# Reshaping a helical minibinder on an acetyltransferase

Let's begin with the surface our binder covers: a stretch of an acetyltransferase, mostly loops, where charged side chains lie among small polar residues, prolines and an exposed tyrosine. The 91-residue minibinder lays its first and third helices across it, along with its tail.

Target: MKFMECAVRDVIYGTNVRIVKPVNIYECELRDNVFVGPFVEIQKGCVIGSGSRIQSHTFICENVTLGENCFIGHNVTFANDLFRSGAPDPSPDNWISITLGDSVTVGSGAIILSPYICSGAVIGAGSVVVKPIENKGIYAGNPARLLRIL

Starting binder: GNRAALEIKLNTAKDILRILQRQLKYAKNPGYKAALRAVIQMAKDLIAEIEQALEEAGDNVSEAEVEDAREGLYAIYEEWSKAINKYRVKQ

All structures and binding effects here are computed, and none has been tested experimentally. Each step makes replacements in the reference, our best binder so far, which at first is the starting design. Residues are the binder's unless I call them the target's.

## 1. Gln23Arg + Arg70Glu

If we make these replacements, binding is probably weakened. Gln23, on helix 1, grazes target Thr65. Arginine hydrogen-bonds to that threonine and reaches target Val47, but brings positive charge close to target Arg31, a plausible cost. Position 70, on helix 3, has no lasting contact either way, while Tyr77 loses its hold on target Pro132 and Glu134.

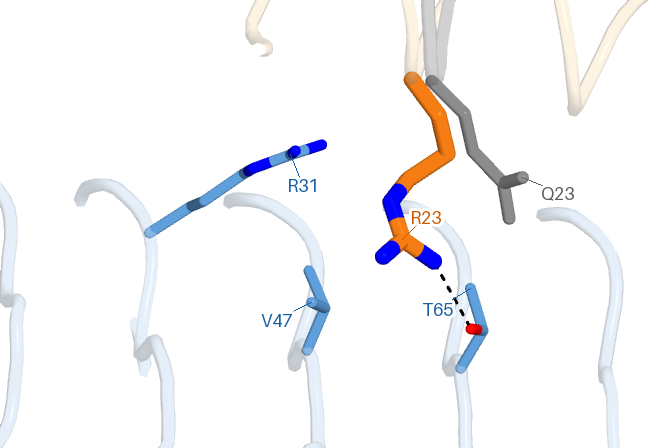
Gln23Arg near target Arg31, Val47 and Thr65, with the old side chain gray, the new one orange and target residues blue, as in all close-ups. The close-ups each come from a single predicted structure, whose polar contacts are dashed; the text follows the consensus of the predictions, so the two can differ.

## 2. Arg18Glu + Tyr77Phe + Asn85Leu

This mutant should bind far less avidly than the reference, and the model cannot place it reliably. In the reference, Arg18 pairs with target Asp102, Tyr77's hydroxyl bonds to target Glu134, and Asn85 bonds to target Asn63. Each replacement removes the group responsible, and Glu18 would face a like charge. We cannot apportion the blame.

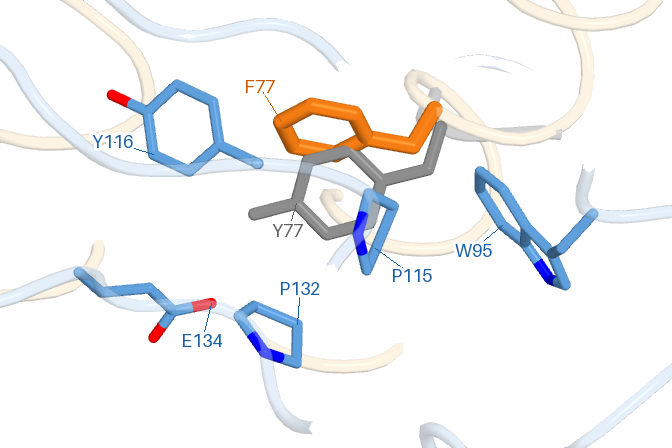
Tyr77Phe, laid onto the earlier pose, with target Tyr116, Pro132 and Glu134.

## 3. Ile16Val + Tyr26Met

Predicted affinity drops sharply. Both sites are on helix 1, and both keep their partners: Val16 still touches target Tyr116, and Met26 target Arg31. Asp15 loses its hydrogen bonds to target Ser119. Smaller side chains may cover these partners less well, but the contacts leave the size of the drop unexplained.

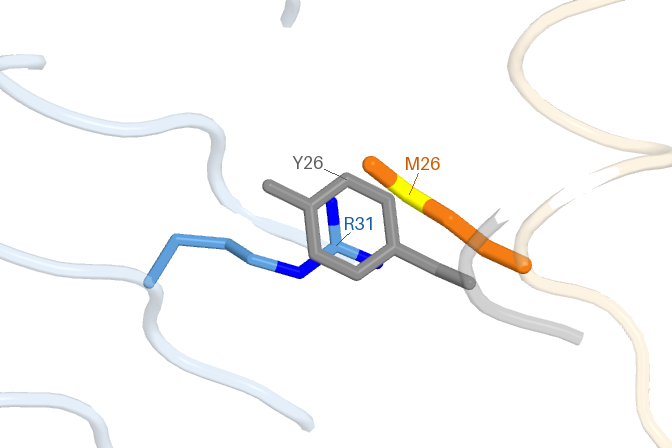
Tyr26Met beside target Arg31.

## 4. Tyr26Asp + Arg70Lys

We can class this pair as neutral for predicted affinity, so the reference stays. Asp26 trades the ring's contact with target Arg31 for a salt bridge, apparently a fair exchange, and Lys70 remains out of contact. Notice that Asp15 loses its bonds to target Ser119 here too, so that loss alone is unlikely to explain step 3.

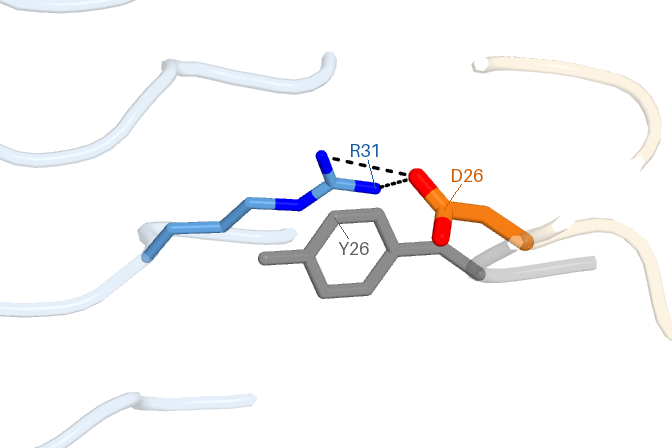
Tyr26Asp beside target Arg31.

## 5. Lys9Phe + Thr12Val + Arg88Leu

With these three, binding would probably be severely compromised, and no dependable complex emerges. On helix 1, Lys9 ordinarily forms a salt bridge with target Glu134, and Thr12 bonds to that residue's backbone. In the tail, Arg88 bonds to target Thr65 and the backbone of target Gly45. Hydrophobic side chains can supply none of this, which may explain the result.

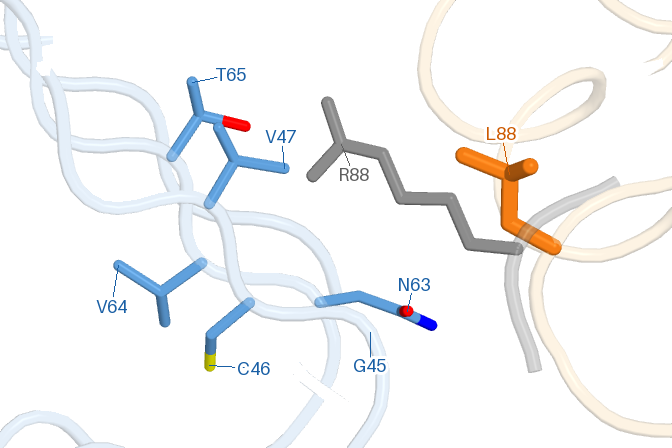
Arg88Leu, laid onto the earlier pose, with target Gly45, Val47 and Thr65.

## 6. Gln23Lys + Ser81Val

We expect this mutant to bind much less avidly, and its position on the target is uncertain. Ser81, on helix 3, hydrogen-bonds to target Ser97; valine is bulkier and lacks the hydroxyl. Lys23 could also put positive charge near target Arg31, as in step 1. Either might contribute.

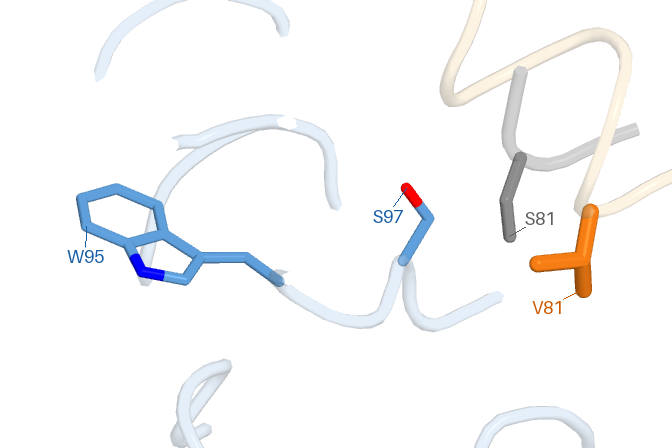
Ser81Val near target Trp95 and Ser97.

## 7. Glu78Pro

Computed affinity increases, and this becomes the reference. Neither glutamate nor proline makes steady contact from this site on helix 3. The gains are next door, where Trp80 meets target Tyr116 and Ser81 settles against target Ser97. Proline usually disturbs a helix, so a small shift may bring those neighbors closer, though that is only an inference.

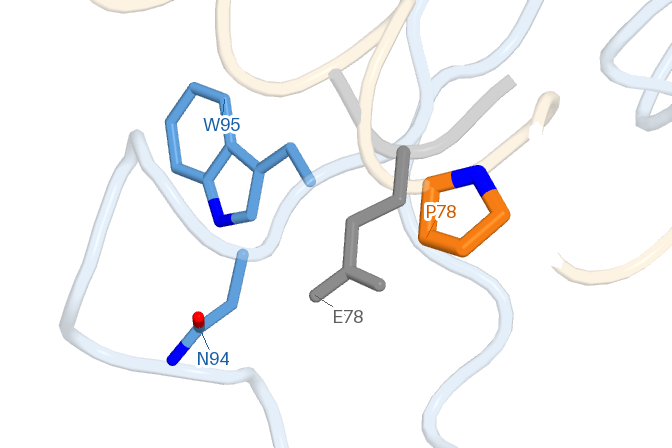
Glu78Pro near target Asn94 and Trp95.

## 8. Leu73Ile + Asn85His

The prediction here is affinity-reducing. Position 73, on helix 3, only brushes target Glu134 before and after. His85 keeps the hydrogen bond to target Asn63, switches its backbone partner from target Trp95 to Ile96, and rests against both new and old neighbors, target Ile96 and Asn63. But Ser81 loses its snug fit against target Ser97, so the larger ring may come at a neighbor's expense.

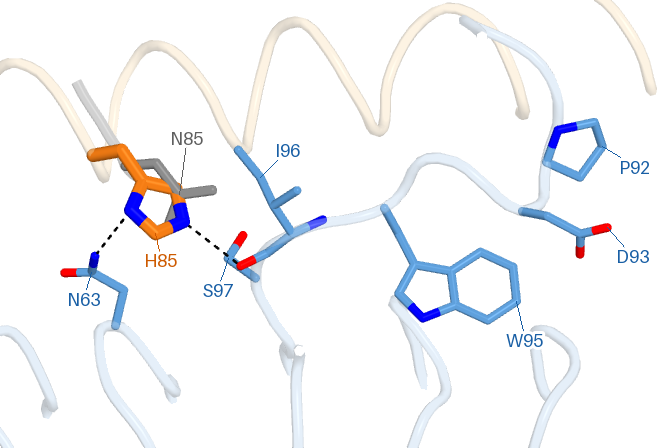
Asn85His among target Asn63, Trp95, Ile96 and Ser97.

## 9. Ile84Val + Asn85Asp

Make these two, and binding probably suffers greatly. Val84, late in helix 3, retains isoleucine's contacts with target Asn63 and Ser97. Asp85 still bonds to target Asn63 but loses the backbone of target Trp95, and Ser81 again loosens. Aspartate lacks asparagine's hydrogen-bond donor and adds negative charge near target Asp93, making it a suspect, though it is never tested alone.

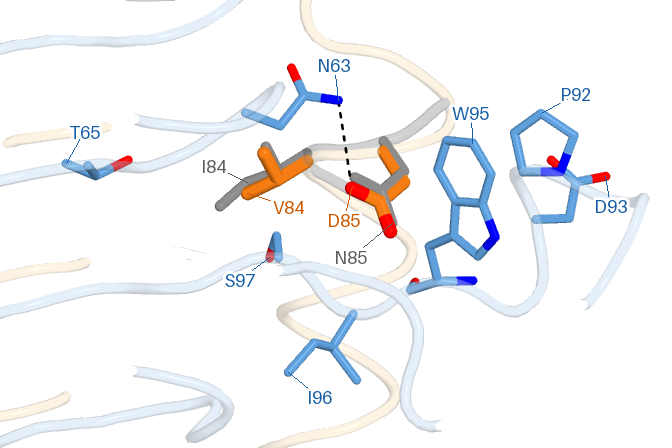
Ile84Val + Asn85Asp with target Asn63, Asp93, Trp95 and Ser97.

## 10. Tyr26Phe + Leu73Lys + Tyr74Trp

This mutant should bind far more weakly than the reference. Phe26 still lies against target Arg31, and Asn85 gains a bond to target Ser97. However, Lys73 gives up the faint contact with target Glu134, and Trp74 leaves target Pro132. Aromatic rings sit well on proline, so losing that fit may matter.

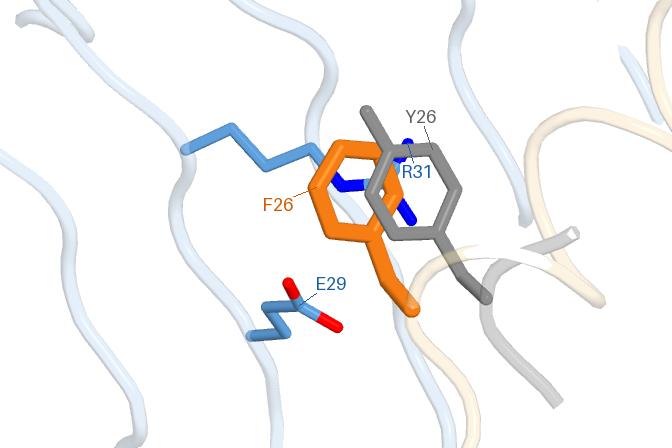
Tyr26Phe near target Glu29 and Arg31.

## 11. Gly1Asn + Ile84Asn

Modeled affinity is roughly maintained, and we keep the reference. Position 1 stays clear of the target. Asn84 gives up isoleucine's contact with target Asn63 but adds a hydrogen bond to target Ser97. This polar patch seems not to require a hydrophobic residue at 84.

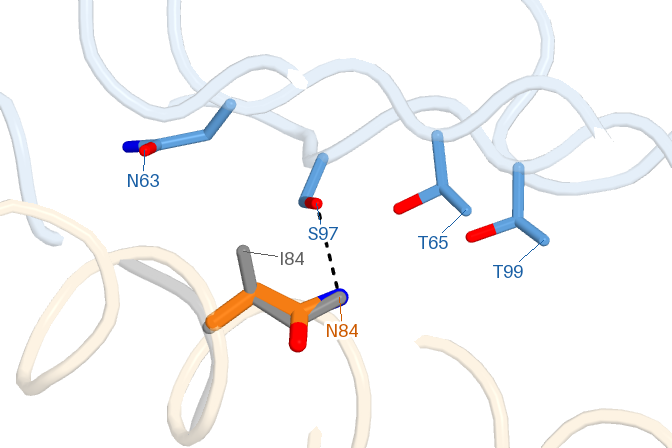
Ile84Asn with target Asn63, Thr65, Ser97 and Thr99.

## 12. Asp15Glu + Gln23Glu + Trp80Phe

This set is predicted to enhance affinity, and we carry all three forward. Glu23 forms a salt bridge with target Arg31 and leans on target Thr65. Since positive residues at 23 appeared in poorer variants, charge matching is an attractive explanation, though unproven.

The other contacts thin out. Glu15 keeps a bond to target Ser119 but loses its backbone and target Tyr116. The smaller Phe80 leaves target Tyr116 and only skims target Thr65 and Thr99. Thr12 and Tyr77 both lose their hydrogen bonds to target Glu134, so those are evidently dispensable here.

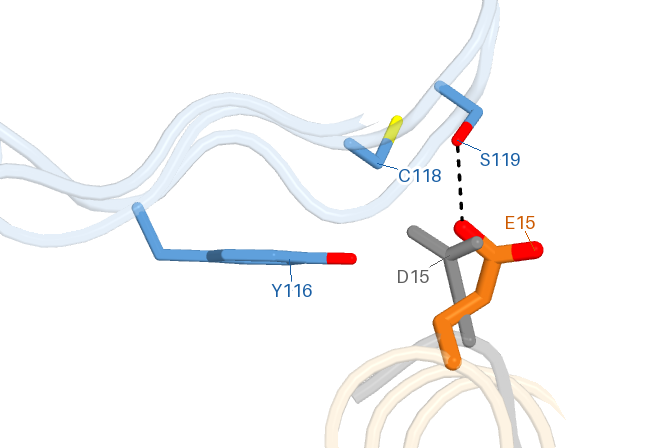
Asp15Glu with target Tyr116, Cys118 and Ser119.

## 13. Thr12Lys + Glu23His + Tyr77Met

If these are introduced, binding is probably much worse, and the model finds no convincing placement. Thr12 and Tyr77 both rest on target Tyr116 in the reference. Lysine may be too long for that space, methionine lacks tyrosine's flat ring, and His23 removes the negative partner for target Arg31.

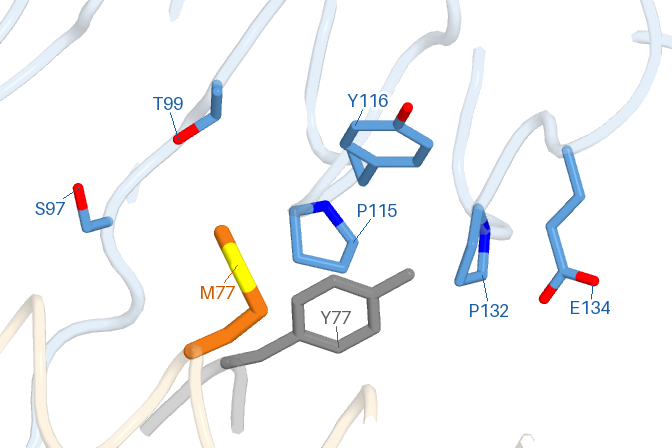
Tyr77Met with target Pro115, Tyr116, Pro132 and Glu134.

## 14. Glu15Tyr + Glu23Gln + Tyr26His

We expect far weaker binding from this mutant, again without a trustworthy complex. Tyr15 puts a bulky ring where glutamate bonded to target Ser119. Gln23 gives up the salt bridge to target Arg31, and His26 offers that arginine a smaller ring. Glutamine served at 23 in earlier references, so it is unlikely to be the whole explanation.

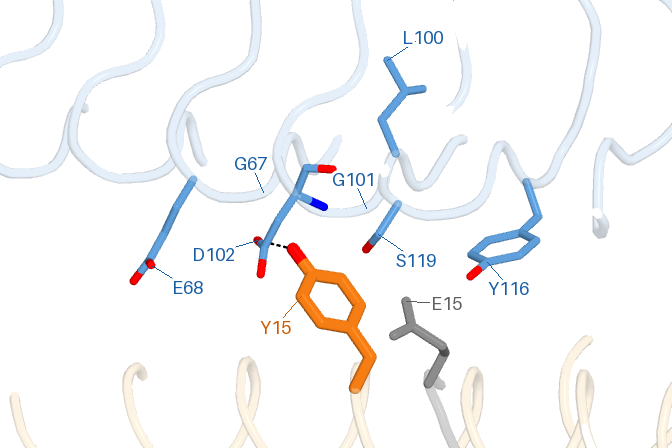
Glu15Tyr with target Asp102, Tyr116 and Ser119.

## 15. Leu73Asp + Tyr74Phe

Predicted affinity falls steeply, and the binder's placement is unresolved. Asp73 would bring negative charge to where leucine brushed target Glu134. Phe74 keeps the ring that met target Pro132 but drops the hydroxyl. Repulsion is plausible, although the variant with Lys73 also fared badly, so losing leucine or tyrosine may itself be costly.

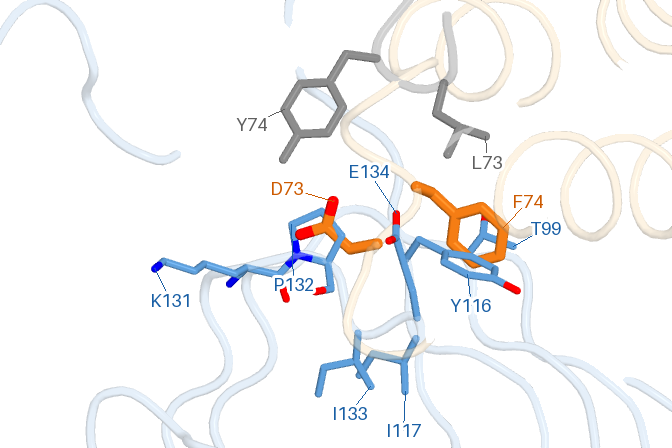
Leu73Asp + Tyr74Phe, laid onto the earlier pose, with target Tyr116, Pro132 and Glu134.

## 16. Arg70Thr + Pro78Glu

The model classes this pair as affinity-enhancing, and it becomes the reference. Thr70, like arginine, makes no steady contact. Glu78 now rests against target Ile96, which proline only grazed. Ser81 joins it there and Tyr74 reaches target Pro115, while Glu23 slips off target Thr65. We have undone step 7, so the better residue at 78 may depend on its surroundings, or Thr70 may help indirectly.

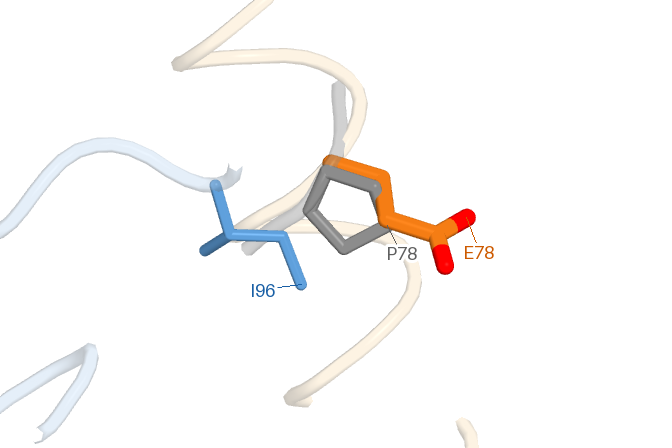
Pro78Glu beside target Ile96.

## What this target wants

The design from step 16 is our best overall, predicted to bind far better than the start, with a confidently modeled interface. It carries Asp15Glu + Gln23Glu + Arg70Thr + Trp80Phe.

Final binder: GNRAALEIKLNTAKEILRILQRELKYAKNPGYKAALRAVIQMAKDLIAEIEQALEEAGDNVSEAEVEDATEGLYAIYEEFSKAINKYRVKQ

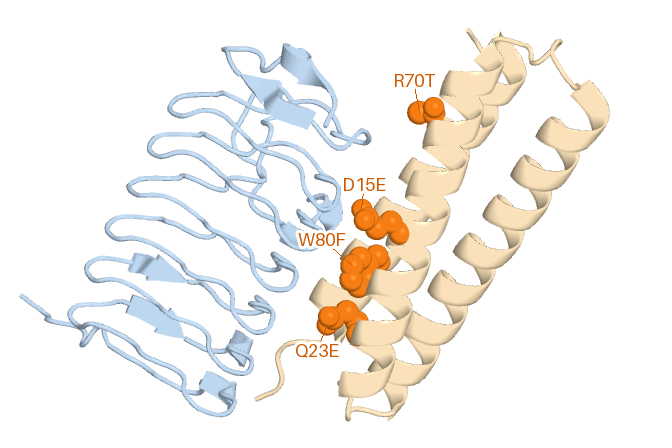
The final complex, with the target pale blue, the binder pale orange and side chains that differ from the start as orange spheres.

Along helix 1, the predictions favor complementary charges: Lys9 for target Glu134, Arg18 and Arg22 for target Asp102 and Glu68, and Glu23 for target Arg31. That arginine also accepts tyrosine or aspartate at 26. Glu15 supplies hydrogen bonds around target Ser119.

Around target Pro115, Tyr116 and Pro132, they favor close contact from Thr12, Ile16, Tyr74 and Tyr77, with leucine kept at 73. Further along, they favor compact, neutral hydrogen bonders, Ser81 for target Ser97 and Asn85 for target Asn63 and Asp93, then Arg88 reaching target Gly45 and Thr65. Position 84 appears more forgiving.

Most replacements came in groups, so the warnings are tentative. The predictions argue against positive charge at 23, either charge at 73, histidine or aspartate at 85, and hydrophobic side chains in place of the polar ones that bond to this surface.